Designing a nanobody against an archaeal esterase

The target is an esterase from Archaea, possibly a single domain of it, and the binder is a nanobody of 125 residues.

Target sequence: MQKAFIFHGTGAGQYDHWFPDIKQKLEEEGIEVAVPEFPTPKAQNLNNWLQVLEHEGLQIDEETVLIGHSTGAVFILNVLERLDFEIKAVFLISGFTGPLNDERFDPLNKTFAEREFDFESIKASAAEIYVFHSGSDPYVPLEKAGELVEDLDANFELVANAGHFNTESGYIEFPELWKKLQKYLE

Starting nanobody: QVQLQESGGGLVQAGGSLRLSCAASGRTSSIYSMGWFRKAPGKEREFVAAIKLRSGRTYYADSVKGRFAFSRDNAKNTVYLQMNSLKPEDTAVYYCVATQRLFSLYYNPEEYDYWGQGTQVTVSS

Folding the sequences together gives this model.
Amino acid sequence: MQKAFIFHGTGAGQYDHWFPDIKQKLEEEGIEVAVPEFPTPKAQNLNNWLQVLEHEGLQIDEETVLIGHSTGAVFILNVLERLDFEIKAVFLISGFTGPLNDERFDPLNKTFAEREFDFESIKASAAEIYVFHSGSDPYVPLEKAGELVEDLDANFELVANAGHFNTESGYIEFPELWKKLQKYLE
Amino acid sequence: QVQLQESGGGLVQAGGSLRLSCAASGRTSSIYSMGWFRKAPGKEREFVAAIKLRSGRTYYADSVKGRFAFSRDNAKNTVYLQMNSLKPEDTAVYYCVATQRLFSLYYNPEEYDYWGQGTQVTVSS
Repeated sequence: MQKAFIFHGTGAGQYDHWFPDIKQKLEEEGIEVAVPEFPTPKAQNLNNWLQVLEHEGLQIDEETVLIGHSTGAVFILNVLERLDFEIKAVFLISGFTGPLNDERFDPLNKTFAEREFDFESIKASAAEIYVFHSGSDPYVPLEKAGELVEDLDANFELVANAGHFNTESGYIEFPELWKKLQKYLE
Repeated sequence: QVQLQESGGGLVQAGGSLRLSCAASGRTSSIYSMGWFRKAPGKEREFVAAIKLRSGRTYYADSVKGRFAFSRDNAKNTVYLQMNSLKPEDTAVYYCVATQRLFSLYYNPEEYDYWGQGTQVTVSS
């Protein structure tokens, strides 16, 4: 891999959770890393996030890895469906499709998640797909991870007691993710 | 600023063939996808065919699959739609479309920024 993108979720930003730590670790290995700042929660919709990505200085190519957290993982599905080539790998952290049945988050996530996906096109756009999830996630049920693994023929990583992989759950570093990312450094 | 010029429309008997052409001019660098939509009277615009220019992948509406064939000439910034086994239901104004968006769905007309003026195809019984 030569490039990486970290996509935050709803209500987050480029300096949240483990994003700065993984960015720094990848950059120390000579990887170019972008963590785009997407509008959230105000002006949050798929089209606005695609516009931000379109204008990002670092461009996605075949040597790219995408890492998405929560809504950022759902955003990856929307990006992959639109790509005209195959990227190196994607990492879907606490990802989902469809509604979460949460009155606060569902409207914010609707344009990303509440649609039919062409999973065959999505699978054709990434050489490897990883799903990371914790059974203790208070927002995204474990069943959502199972659906993604089945739909995407993805590699599954179950992480005990990681919650939503956020600062509240102690995720300022992400050792499980870093271990998997290291296979793409050499 | 991309300009699209269609040609090759006309009147043909059912079972016949036509070849549509679309030439792109202006700022044609960074065109990532081109395609065809059609509009018949009383109907909404319908996706017909598209090509993703980087991969060369082509896509067809179910109603035309096996009868229509998409091709291109990169040297001339031109795409073609070979239409065989034409039916009266294929009667429509055919629009060439293009997008400079890296991230676009091939079947969604709202994700194409540039549209030609259209060319009439009429298939008689």

The site spans helices and loops, where the target's hydrophobic L50, L53, I60, V79 and L83 lie among the charged E54, E62, E81, R82 and D84. At the start, the nanobody's CDR3 loop covers the hydrophobic patch and its CDR2 loop sits by target D84. All structures and binding effects described here are computed, not measured. Each variant is made by substituting nanobody residues in the best design so far.

Problem. Is the variant with K to L at position 52 and L to I at position 105 predicted to hold the target more tightly?

Solution. Seemingly not; its modelled grip loosens sharply. In the starting design, CDR2's K52 rests against target D84, and CDR3's L105 against target E81 and R82. The variant has no reliable pose. Losing a positive charge beside D84 may hurt, but neither substitution is tested alone.

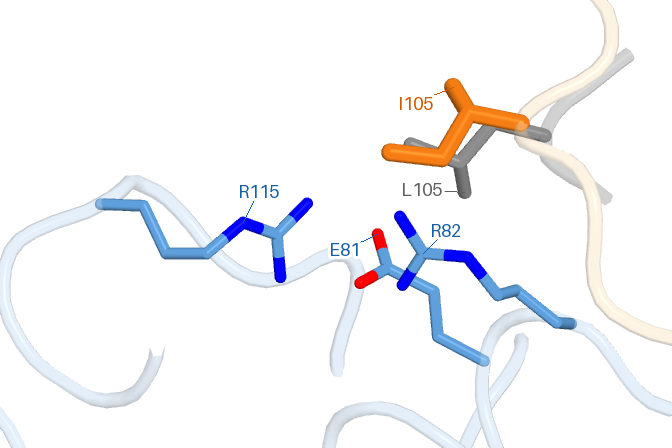
L to I at position 105, laid onto the earlier pose, with the old side chain gray, the new one orange, and target E81, R82 and R115 blue. Dashes in these pictures mark polar contacts in a single prediction; the discussion ignores those that don't recur across predictions.

Problem. Does the variant with R to L at position 57 and L to S at position 105 outperform the starting design in predicted binding?

Solution. No, it underperforms badly and cannot be placed with confidence. CDR2's R57 only grazes target L83 and A124 beforehand. Small, polar serine may fail to replace leucine's packing against target E81 and R82.

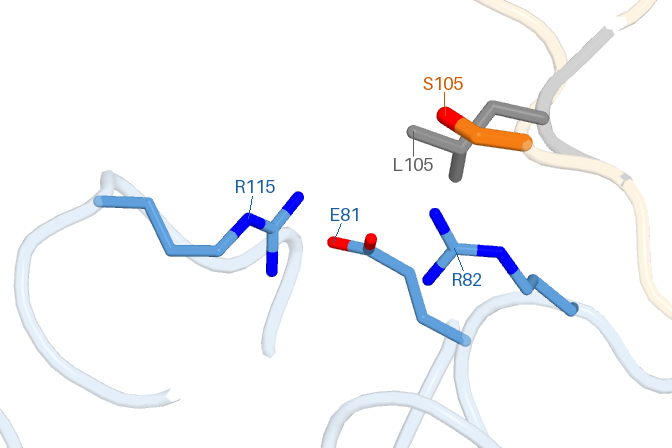
L to S at position 105, with target E81, R82 and R115.

Problem. Describe the change in predicted affinity from R to F at position 54 and R to L at position 101.

Solution. Predicted affinity falls steeply, and the pose is uncertain. CDR2's R54 originally forms a salt bridge with target E62 and contacts D84 and F85, while CDR3's R101 brushes target E54. Removing both positive charges probably suits this acidic surface poorly.

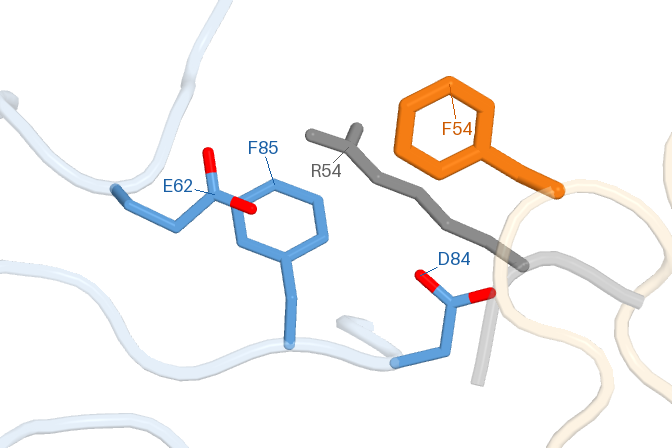
R to F at position 54, with target E62, D84 and F85.

Problem. Do Y to F at position 32 and L to R at position 105 tighten the modelled grip?

Solution. Seemingly not; it loosens greatly, leaving no dependable pose. CDR1's Y32 scarcely reaches target D84 to begin with. Arginine at 105 might be repelled by target R82, though the lost tyrosine hydroxyl could also matter.

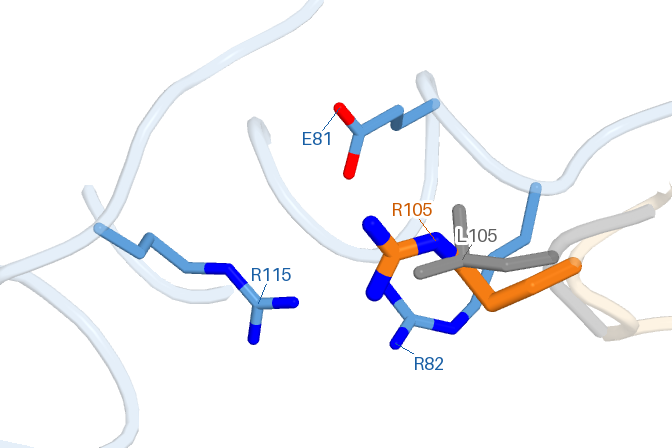
L to R at position 105, with target E81, R82 and R115.

Problem. Is the variant with F to L at position 103 and S to E at position 104 expected to outperform the starting design?

Solution. No, it underperforms by a wide margin and finds no convincing pose. CDR3's F103 nestles against target L50, L53, E54, I60, V79, R82 and L83, whereas its neighbour S104 just skims R82. Leucine may fill that largely hydrophobic patch less well than an aromatic ring, and the added negative charge may contribute.

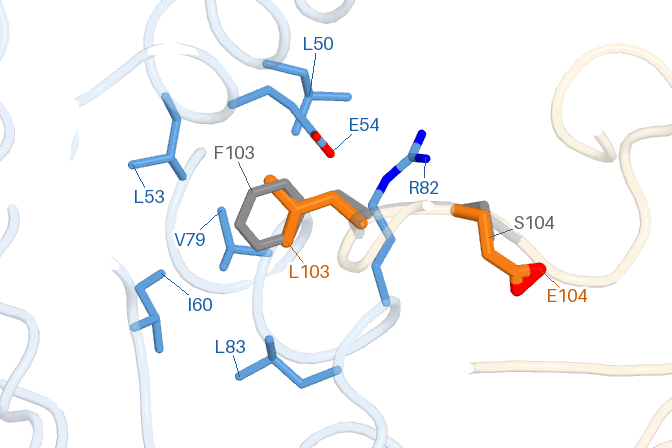
F to L at position 103 and S to E at position 104, with target L53, I60, V79 and R82.

Problem. How does predicted affinity respond to L to A at position 53 and S to D at position 55?

Solution. Predicted affinity falls. Nanobody position 53 hardly meets the target with either side chain. S55, also in CDR2, packs and hydrogen-bonds with target D84, but D55 keeps only faint contact with D84 and F85. Repulsion between the aspartates is a likely cause.

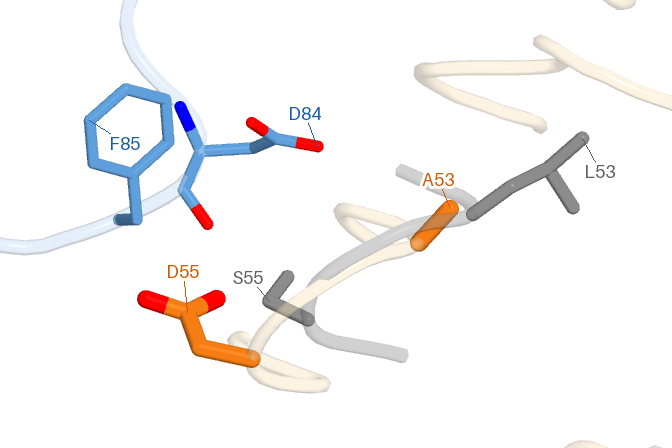
S to D at position 55 and L to A at position 53, with target D84 and F85.

Problem. Is the variant with I to T at position 31 and S to K at position 55 predicted to hold on more tightly?

Solution. Seemingly yes, and both substitutions are carried forward. Position 31 in CDR1 makes no lasting contact before or after. K55 gives up serine's side-chain hydrogen bond but keeps the backbone bond to target D84, packs against D84 and F85, and forms a salt bridge with E62. Nanobody R54 loses its own bonds to E62 and D84, while R57 and L102 settle against target D84 and E54, respectively. Lysine's length and charge appear to suit these acidic loops.

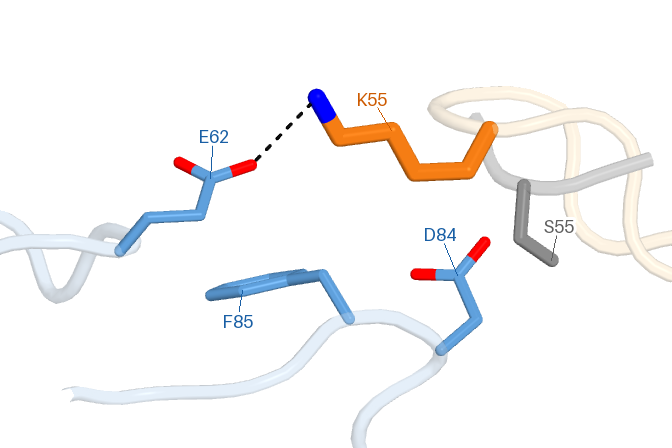
S to K at position 55, with target E62, D84 and F85.

Problem. Does the variant with S to F at position 104 and Y to F at position 107 outperform the best design so far in computed binding?

Solution. No, it underperforms severely. Despite its bulk, F104 only skims target R82, as serine does. CDR3's Y107 lightly touches target E81 and R115, but F107 makes no steady contact, and nanobody R57 loses its packing on target D84. The missing hydroxyl or a poorly accommodated ring at 104 could be responsible.

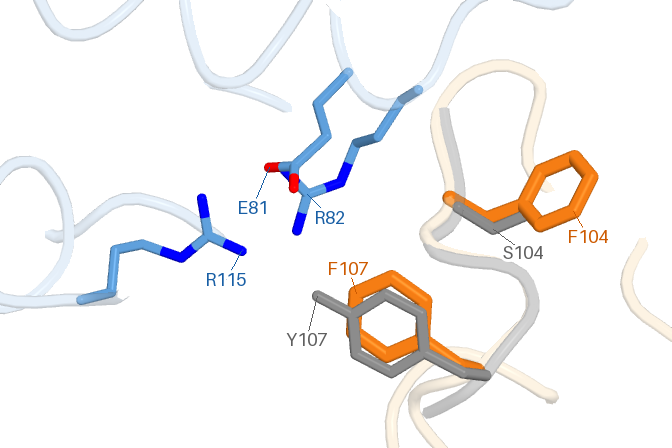
Y to F at position 107 and S to F at position 104, with target E81, R82 and R115.

Problem. Describe the change in predicted affinity from Y to W at position 59 and L to M at position 102.

Solution. Predicted affinity rises, and both substitutions are kept. Where CDR2's Y59 grazes target L83 and D84, W59 hydrogen-bonds to target S121. Nanobody R57 also gains packing on target A124 and hydrogen bonds to the backbone of L83 and A124. M102 repeats leucine's packing and backbone bond with target E54, so the new contacts lie in CDR2, although methionine may share the credit.

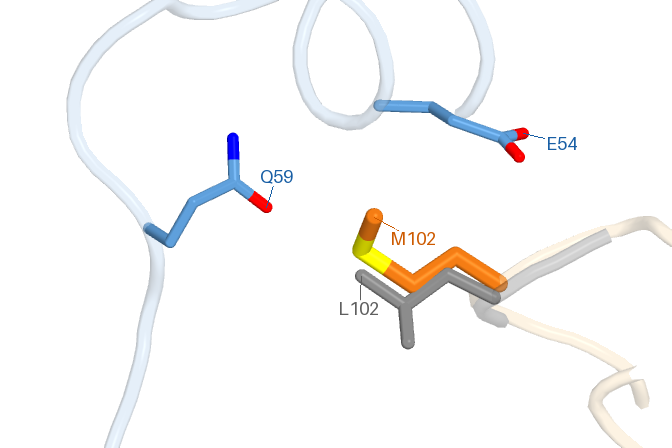
L to M at position 102, with target E54 and Q59.

Problem. Do R to W at position 57 and Y to Q at position 107 give a tighter predicted hold?

Solution. Seemingly not; the modelled grip loosens greatly. W57 packs against target D84, F85 and A124 and bonds to D84's backbone, but forfeits arginine's hydrogen bonds to L83, A124 and S125. Y107 by now bonds to target R115 and the backbone of E116, whereas Q107 merely brushes E81. Lost polar contacts in either loop could explain the drop.

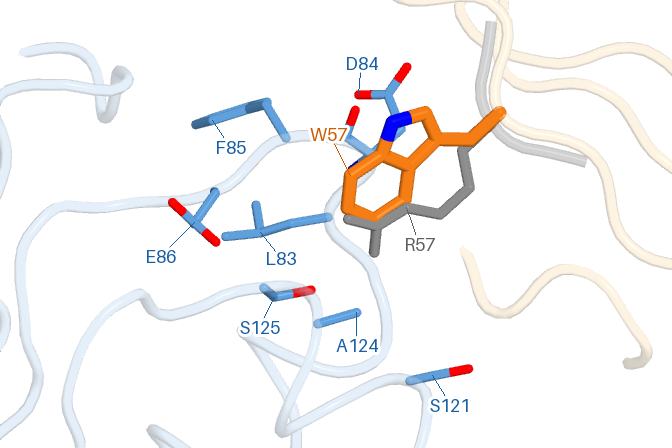
R to W at position 57, with target L83, D84, F85, A124 and S125.

Problem. Is the variant with M to R at position 102 and S to W at position 104 predicted to outperform the best design so far?

Solution. No, it underperforms heavily, with no trustworthy pose. M102 bonds to target E54 through its backbone, which needs no positive side chain. Arginine there, or tryptophan replacing the small serine near target R82, may distort CDR3.

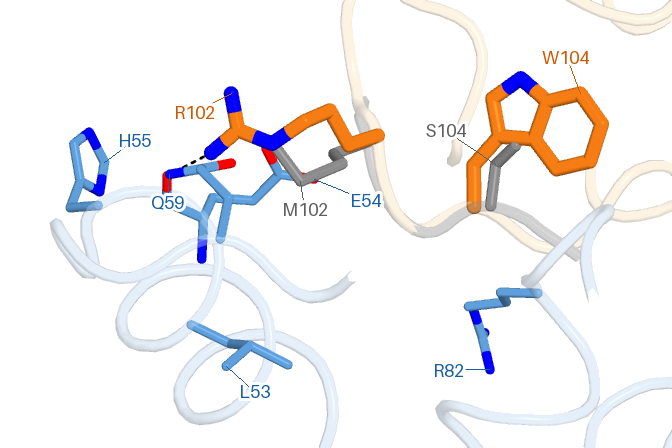
M to R at position 102 and S to W at position 104, with target E54, Q59 and R82.

Problem. What happens to predicted affinity with L to M at position 53 and F to I at position 103?

Solution. Predicted affinity falls sharply, and the placement becomes unreliable. Nanobody L53 makes only glancing contact with target D84, while F103 covers the hydrophobic patch. Branched isoleucine may be a poor stand-in for a flat ring, although its effect is not isolated.

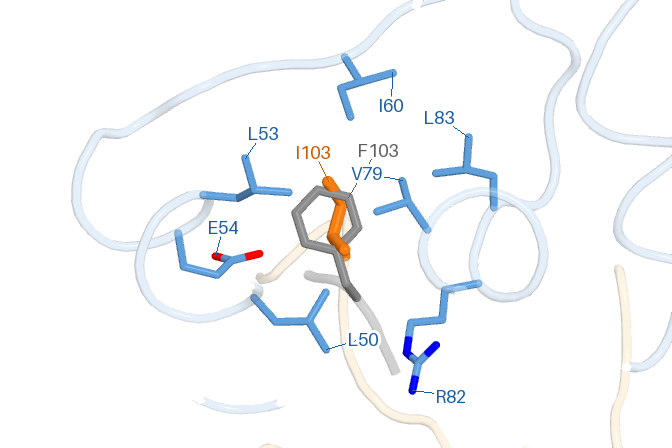
F to I at position 103, with target L50, L53, V79 and L83.

Problem. Is the variant with F to Y at position 103 and L to V at position 105 expected to grip more tightly?

Solution. Seemingly yes, and both substitutions are carried forward. Y103 keeps a ring on the patch, trades contact with target L50 for I60, and adds a backbone hydrogen bond to R82. V105 lies against target E81 and R82, where leucine at this stage packs only against E81. Nanobody Y107 gains packing and a hydrogen bond with E81, suggesting that the pair seats CDR3 better.

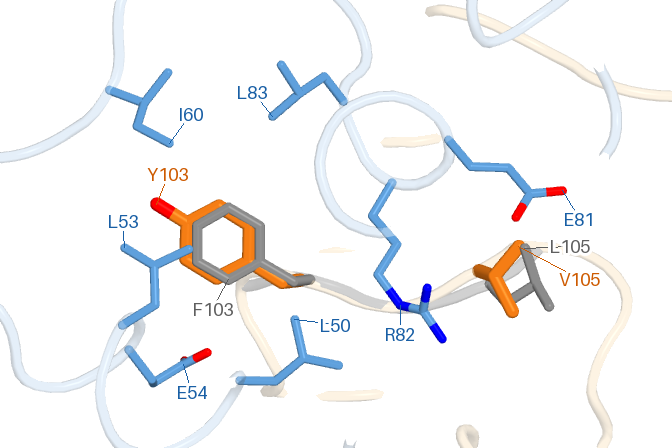
F to Y at position 103 and L to V at position 105, with target L50, I60, E81 and R82.

Problem. Does the variant with M to Q at position 102 and S to V at position 104 outperform the best design so far in modelled binding?

Solution. No, it underperforms by far. Q102 retains the backbone bond to target E54 and adds a hydrogen bond to Q59, while V104, like serine, skims target R82. The contacts do not explain the loss.

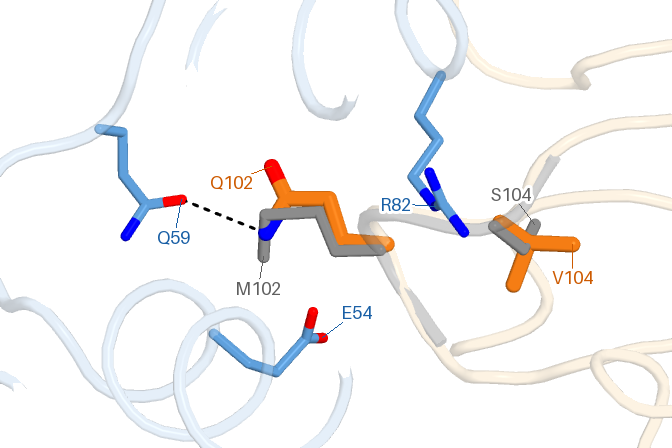
M to Q at position 102 and S to V at position 104, with target E54, Q59 and R82.

Problem. Describe the change in predicted affinity from Y to L at position 103 and Y to F at position 107.

Solution. Predicted affinity falls steeply, and no clear pose emerges. The variant removes both the ring on the hydrophobic patch and the hydroxyl of Y107, a residue that hydrogen-bonds to target E81 and R115. Either loss could matter.

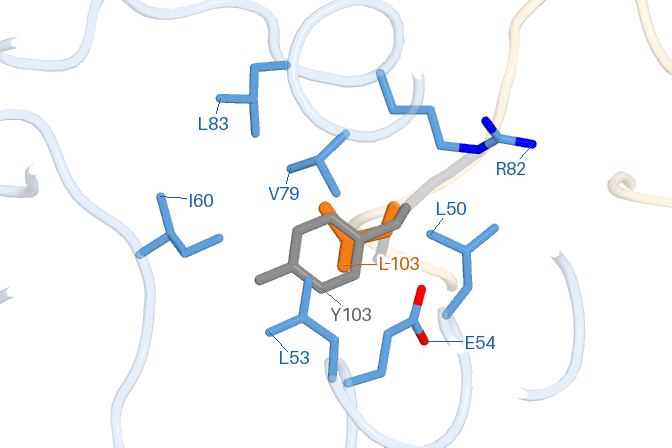
Y to L at position 103, with target L53, I60, V79, R82 and L83.

The best design overall carries I to T at position 31, S to K at 55, Y to W at 59, L to M at 102, F to Y at 103 and L to V at 105. It is predicted to bind far better than the start, with a confidently modelled interface.

Final nanobody: QVQLQESGGGLVQAGGSLRLSCAASGRTSSTYSMGWFRKAPGKEREFVAAIKLRKGRTWYADSVKGRFAFSRDNAKNTVYLQMNSLKPEDTAVYYCVATQRMYSVYYNPEEYDYWGQGTQVTVSS

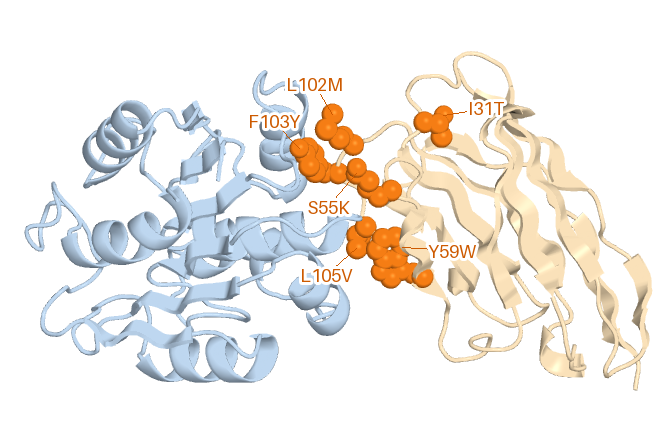
The final complex, with the target pale blue, the nanobody pale orange and the substituted side chains as orange spheres.

In CDR2, the predictions favor long, positive side chains facing the target's acidic loops: K52 beside D84, K55 bridging to E62, and R57 bonding to L83, A124 and S125. Nanobody W59 adds a hydrogen bond to target S121.

In CDR3, they favor an aromatic ring at 103 on the hydrophobic patch, a nonpolar residue at 102 whose backbone meets target E54, and valine at 105 against target E81 and R82. Polar contacts complete the interface, from nanobody Y106 to target D118, Y107 to E81 and R115, and E111 to R82.

The predictions disfavor aspartate at 55, losing CDR2's positive charges, aliphatic residues at 103, larger replacements for S104 and replacing Y107. Because every substitution is tested with a partner, these preferences remain inferences.